Designing a minibinder against CtsR

How could a small helical protein cover a patch of oily side chains while also satisfying the charged and polar groups among them? That was the problem posed by a CtsR family transcriptional regulator from Clostridia. Every structure and every shift in binding here came from computation, not experiment.

The target was: MIGDHHSEGNEEVKSISDRIEEAILGLIEEQDGSCQIVRNVMAAEMRVTPSQITYVLSTRFTYEQGFLVESRRGGSGFVRIKRIPYSDVTEYLMQLVRSMPDSLTQHDVYILVSGMKNDEIVSERIARIFFSVLSDRSLFRLANPLRDEVRSDIFKTILTSLAAQGGAL

The starting binder, with 71 residues and three helices, was: MSEYEQYLENLLRKYGGNRAALEALLQALEPFIEEFADDRRQQRAFSERLRILQIYLRRAIEALEEEEEEQ

Structure prediction before any mutation:
């Protein structure tokens, strides 16, 4: 009956931000992918300030981290936090793969990736990775038409692999 | 066999004799694998799928190198 492995001991110190994040993640899990909170109510219950909750939402529940945070105008304090839906992203990615030409120029990639960013499928950071790996500079050892064909297959490979995961980038 | 696995087999068949294409594919995967290694965001399976593809790409390149040495 030794329970000292996997110690959850009182020696672990959690920041205020960590406590808020864990509470919100717990609510999202309980509500099957989303939750609604009222900042002032949650702040009172957790003995933190509403500003601390706003800080956590803005830094730890971002689009790049797979969340949408929606606030109502008018200052009611209602905030809805939603994990980006798995199936909608998968369907978007597979539609893109199915419609993608077998040959892409560097400019074609710019157009497609910018569209993904505008549709909030990828972050600015992820968009930059796509631009870099699919650039003429990165593919300089390949001559056309092979370069443009390989560019398309790299793009499809990444998108297909992500769609098989079923998550946001 | 999943649609993903079918796609990978077709890709390797298409480029299996082209070292430059295989190397370009291999190089392009690394920044994505590095970016998505953290499983806190439920993206660990994505990076592991890319790592598996890297293994197959490396094996295809090694097979070409062996053919070159035997000639």
């Amino acid at each position: 009956m030794i329970g000292d492995h996997h110690s959850e001991g009182n020696e672990e110190v959690k920041s205020i931000s960590d406590r808020i994040e864990e509470a919100i993640l717990g609510l999202i899990e309980e509500q099957d992918g989303s939750c609604q909170i009222v900042r002032n109510v949650m702040a009172a219950e957790m003995r933190v300030t509403p500003s601390q909750i706003t800080y956590v939402l803005s830094t730890r529940f971002t689009y790049e981290q797979g969340f949408l945070v929606e606030s109502r105008r008018g200052g009611s304090g209602f905030v809805r936090i939603k994990r980006i839906p798995y199936s909608d992203v998968t369907e978007y990615l597979m539609q893109l793969v199915r419609s993608m030409p077998d040959s892409l120029t560097q400019h074609d990639v710019y157009i497609l990736v910018s569209g993904m960013k505008n549709d909030e499928i990828v972050s600015e950071r992820i968009a930059r990775i796509f631009f870099s790996v699919l650039s003429d500079r990165s593919l300089f050892r390949l001559a056309n038409p092979l370069r443009d064909e390989v560019r398309s297959d790299i793009f499809k490979t990444i998108l297909t692999s992500l769609a098989a995961q079923g998550g946001a980038l | 066999m999943s649609e993903y696995e079918q796609y990978l087999e077709n890709l390797l068949r298409k480029y299996g004799g082209n070292r430059a294409a295989l190397e370009a594919l291999l190089q392009a995967l690394e920044p994505f694998i590095e970016e998505f290694a953290d499983d806190r965001r439920q993206q660990r399976a994505f990076s592991e799928r890319l790592r598996i593809l890297q293994i197959y790409l490396r094996r295809a390149i090694e097979a070409l190198e062996e053919e070159e040495e035997e000639q």

I will give target residues a letter and number, like D153, and refer to binder residues by position. Each round began from the baseline, the best design so far.

Round one changed Y to L at position 4, A to R at 24, and F to L at 36. The tyrosine had hydrogen-bonded to S161, the alanine had grazed L139 and L142, and the phenylalanine had met I126 and L169. The prediction: probably a far worse binder. The arginine rested on L139 and L142, but position 4 lost steady contact and 36 kept only I126. Perhaps leucines lacked the reach of rings.

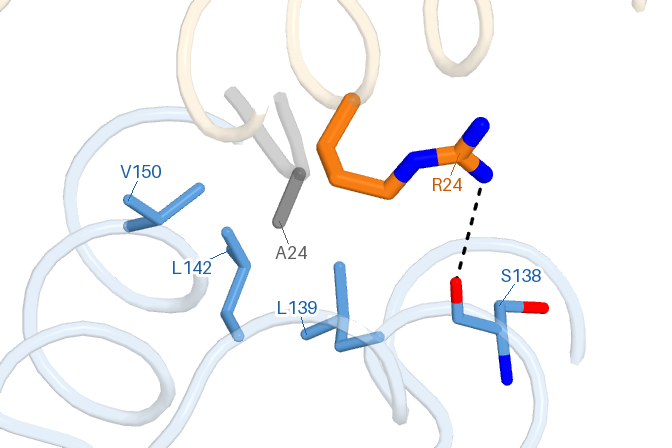
A to R at position 24 near L139 and L142, with the old side chain gray, the new one orange and target residues blue. These views use one predicted model apiece and draw its polar contacts as dashes; the text goes by what most predictions agree on, which may be fewer bonds.

Round two changed Y to R at position 7, where the tyrosine had lain against K156 and T157 and hydrogen-bonded to T157 and the D153 backbone. For this mutation, the model expected binding to rise, and it entered the baseline. Arginine kept the packing and hydrogen-bonded to T160. Its long stem and polar tip plausibly suited this polar stretch.

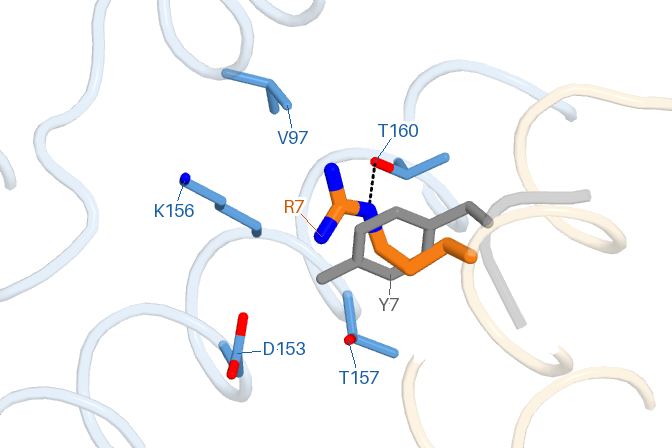
Y to R at position 7, beside D153, K156, T157 and T160.

Round three tried E to L at position 3, L to R at 11, and F to L at 36. Position 3 had touched M94; 11, D153 and T157; and 36, E64 and I126. The predicted effect on binding was strongly negative. No reliable pose emerged to explain it, though the mutation at 36 was shared with round one.

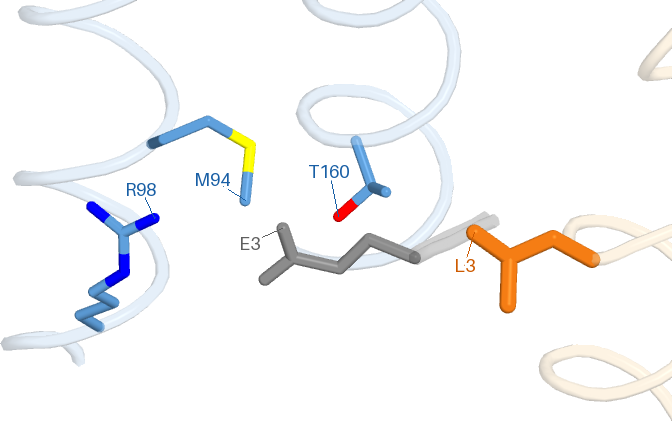
E to L at position 3, overlaid on the baseline pose near M94 and R98.

Round four made L to R at position 25, E to Q at 35, and R to L at 49. The leucine had covered I154, the glutamate had formed a salt bridge with R125, and the arginine had hydrogen-bonded to S161. Probably a much weaker binder, said the model, which could not place it confidently. Burying a charge or removing polar partners could each have hurt.

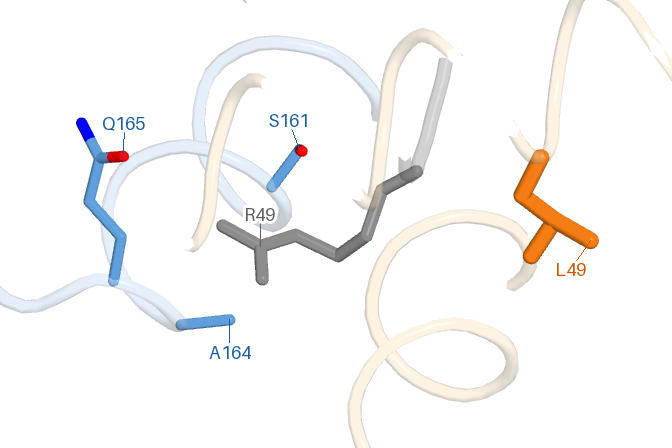
R to L at position 49, overlaid on the baseline pose near S161 and A164.

Round five changed Y to R at position 4, L to F at 29, and L to I at 50. The tyrosine had leaned on T160 and S161, and both leucines had reached I158, position 29 only faintly. The model expected binding roughly to hold, so the baseline stayed. Phenylalanine spread across I154, T157 and I158, isoleucine met S161, and arginine found no steady partner. Gains and losses may have cancelled.

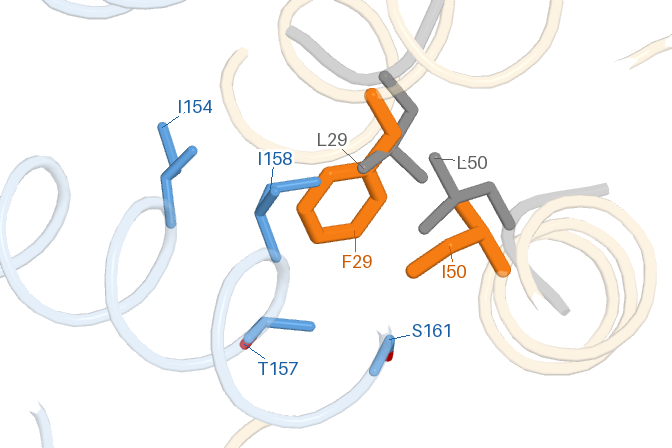
L to F at position 29 and L to I at 50, with I154, T157, I158 and S161.

Round six brought A to Y at positions 21 and 28, and Q to K at 43. Position 21 had brushed L142 and V150, 28 had sat against I154, and 43 had hydrogen-bonded to the E64 backbone. The computed effect was sharply negative, with no trustworthy pose. The rings may have been too bulky.

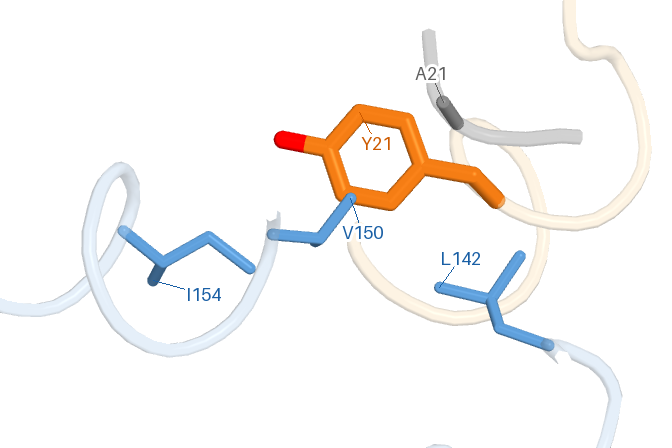
A to Y at position 21, near L142, V150 and I154.

Round seven changed R to Y at position 7 and Q to R at 43, residues that had hydrogen-bonded to T160 and the E64 backbone, respectively. The forecast: probably a worse binder. Tyrosine recovered its bonding to T157, while position 43 lost steady contact. This agreed with round two, although either mutation could have contributed.

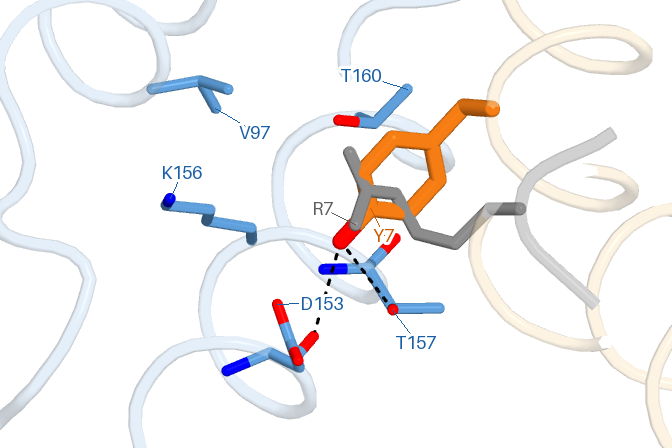
R to Y at position 7, beside K156, T157 and T160.

Round eight made R to E at position 41 and Q to N at 43. Both old residues had engaged E64, the arginine through a salt bridge. For this pair, the model expected binding to rise, and both were carried forward. Yet the glutamate only skimmed S58, and the asparagine Y63 and E64. The contacts did not explain the gain.

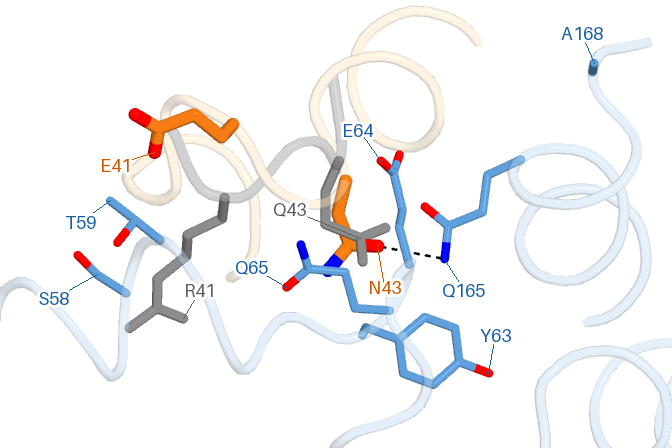
R to E at position 41 and Q to N at 43, near S58, Y63 and E64.

Round nine tried A to V at position 21, A to R at 28, and P to F at 31. Position 21 had grazed L142 and V150, 28 had touched V133 and I154, and 31 had touched V133. The predicted effect was strongly negative. Valine settled against L146 and V150, arginine hydrogen-bonded to S138, and phenylalanine stayed on V133, but position 35 lost its salt bridge to R125. Added bulk may have displaced the binder's second helix.

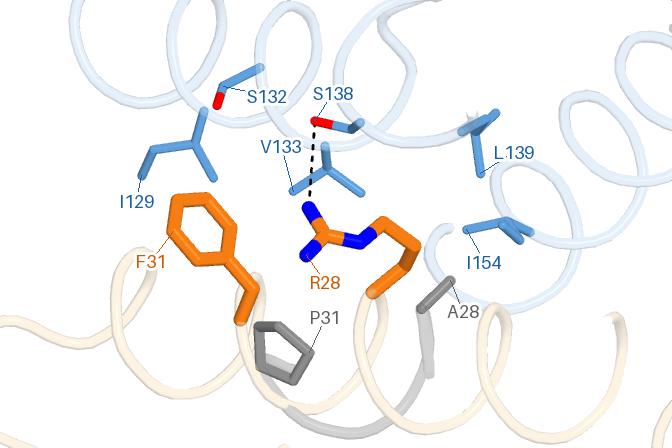
A to R at position 28 and P to F at 31, with V133, S138 and I154.

Round ten changed E to P at position 3, Y to E at 4, and L to A at 26. The glutamate had touched M94 and paired with R98, the tyrosine had covered T160 and S161, and the leucine had no steady target partner. Probably a better binder, by the model's estimate, and this became the baseline. Proline grazed T160, alanine stayed unengaged, and the new glutamate hydrogen-bonded to S161. Position 7 also gained a salt bridge to D153. Better polar pairing may have helped, but no single mutation could be credited.

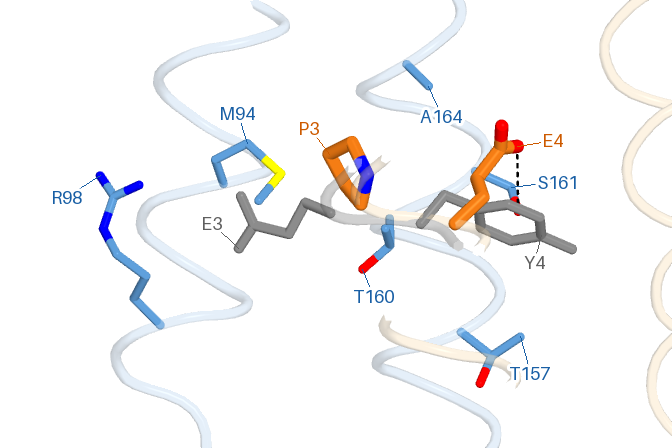
E to P at position 3 and Y to E at 4, near R98, T160 and S161.

Round eleven made A to G at position 28, which had touched I154, and F to L at 46, which had lain on S161 and L162. The model expected binding to stay about level, and the baseline stood. Glycine scarcely reached the target and leucine kept only S161, suggesting that some packing here was dispensable.

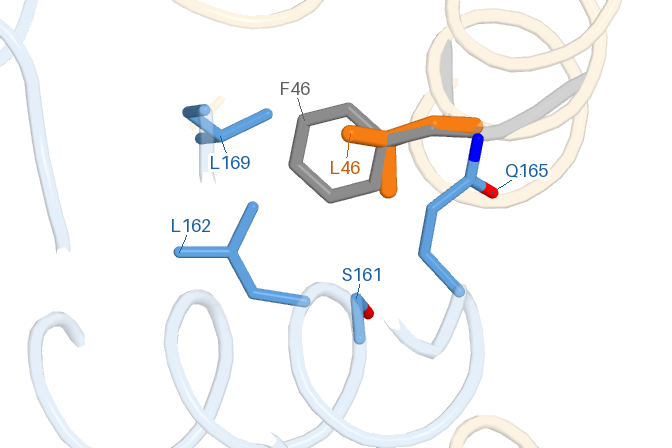
F to L at position 46 near S161 and L162, with the old binder overlaid on the new pose.

Round twelve changed only N to L at position 43, by then in glancing contact with Q165 and L169. The predicted effect was large and negative. Leucine merely brushed L162 and Q165, so the contacts offered no explanation.

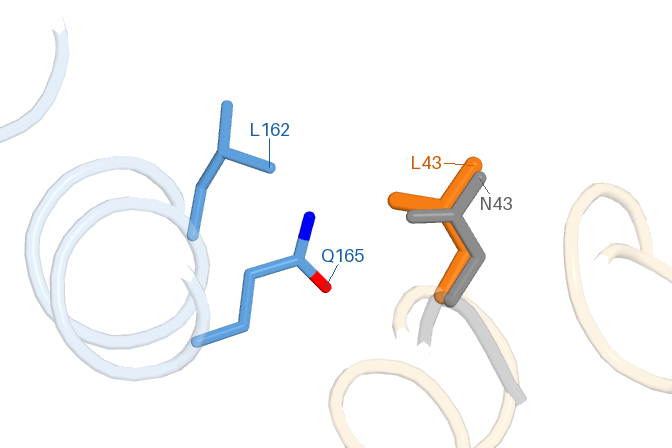
N to L at position 43 near L162 and Q165, with the old binder overlaid on the new pose.

Round thirteen tried L to N at position 29, E to G at 35, and R to A at 49. These had respectively covered I158, paired with R125, and hydrogen-bonded to the S161 backbone. The prediction: probably a weaker binder. Positions 29 and 49 kept only faint contacts, and glycine offered R125 just a backbone hydrogen bond. Lost packing and charge pairing were plausible causes.

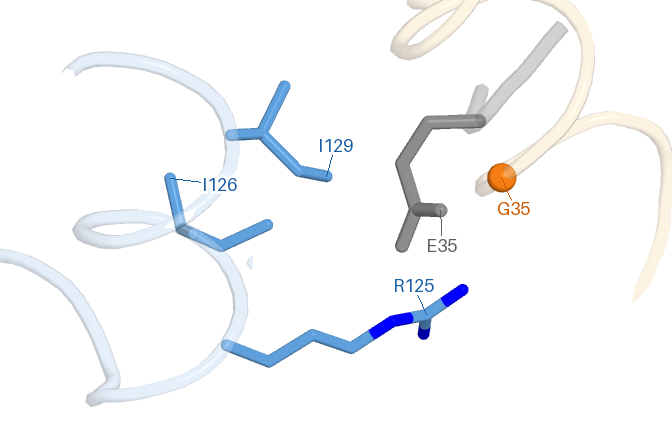
E to G at position 35, beside R125, I126 and I129.

Round fourteen made R to D at position 7, A to K at 21, and E to D at 35. Positions 7 and 35 had formed salt bridges to D153 and R125, while 21 had skimmed L142 and V150. The model expected binding to fall steeply and found no convincing pose. Aspartate might have repelled D153 at position 7, or fallen short of R125 at 35.

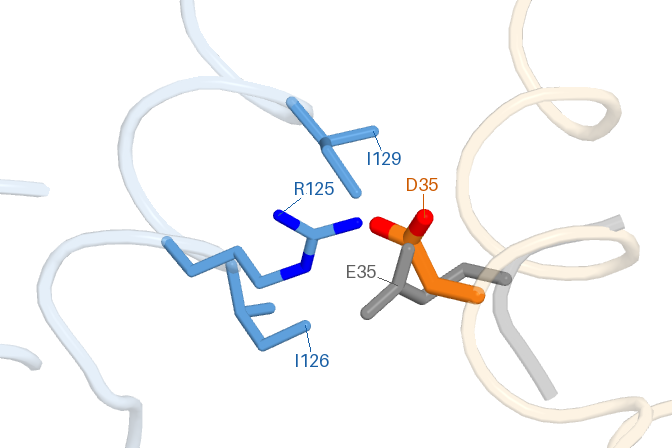
E to D at position 35, overlaid on the baseline pose beside R125, I126 and I129.

Round fifteen changed A to W at position 28, F to E at 32, and N to W at 43. The alanine had met I154, the phenylalanine had nestled among I129, F130, V133 and I158, and the asparagine had grazed Q165 and L169. The computed effect was severely negative. Without a reliable pose, charge in that oily pocket and crowding by tryptophan remained only suspects.

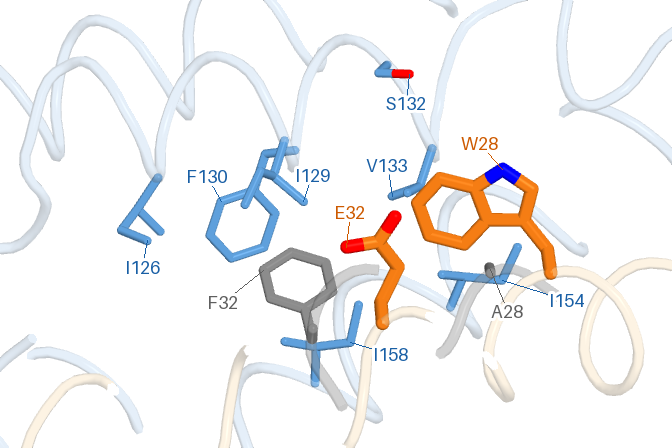
F to E at position 32 and A to W at 28, overlaid on the baseline pose near F130, V133 and I154.

Round sixteen tried A to Y at position 24, F to Y at 36, and R to L at 49. Position 24 had touched L142; 36, I126 and L169; and 49, S161 and Q165. Probably a far worse binder, the model indicated, and its placement was uncertain. Crowding, a buried hydroxyl or a lost hydrogen bond could have been responsible.

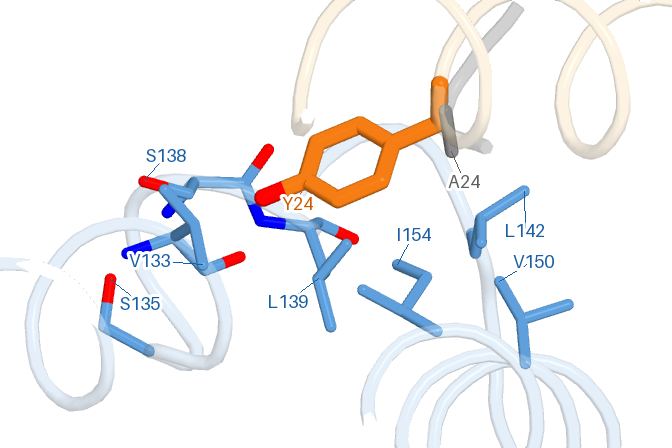
A to Y at position 24, overlaid on the baseline pose near L139 and L142.

The best design came from round ten and was predicted to bind far better than the start. It carried proline at position 3, glutamate at 4, arginine at 7, alanine at 26, glutamate at 41 and asparagine at 43.

Its sequence was: MSPEEQRLENLLRKYGGNRAALEALAQALEPFIEEFADDREQNRAFSERLRILQIYLRRAIEALEEEEEEQ

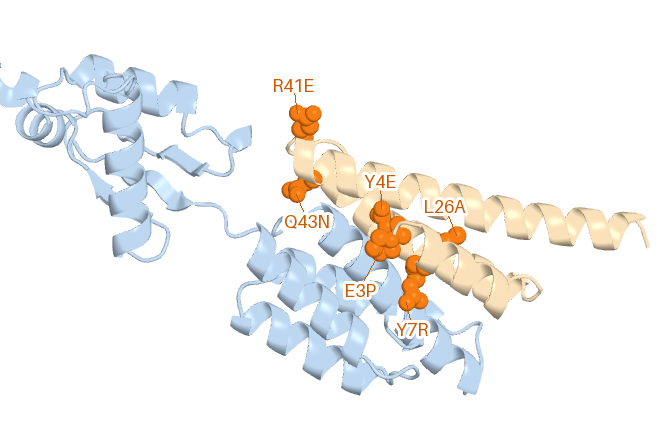
The final complex, with the target pale blue, the binder pale orange and the mutated side chains as orange spheres.

So what did this target want? The predictions favored a hydrophobic center: leucines at positions 25 and 29 over I154 and I158, phenylalanine at 32 against F130 and its neighbors, and phenylalanine at 36 on I126. Around it they favored polar partners: arginine at 7, lysine at 14 and tyrosine at 15 for D153, glutamate at 35 for R125, and glutamate at 4 and arginine at 49 for S161.

They disfavored leucine in place of asparagine at 43, and designs that enlarged the alanines at 21, 24 or 28, put charge at 25 or 32, or replaced the residues at 35 or 36. Only positions 7 and 43 were mutated alone, so the other preferences remained inferences from grouped mutations and modelled contacts.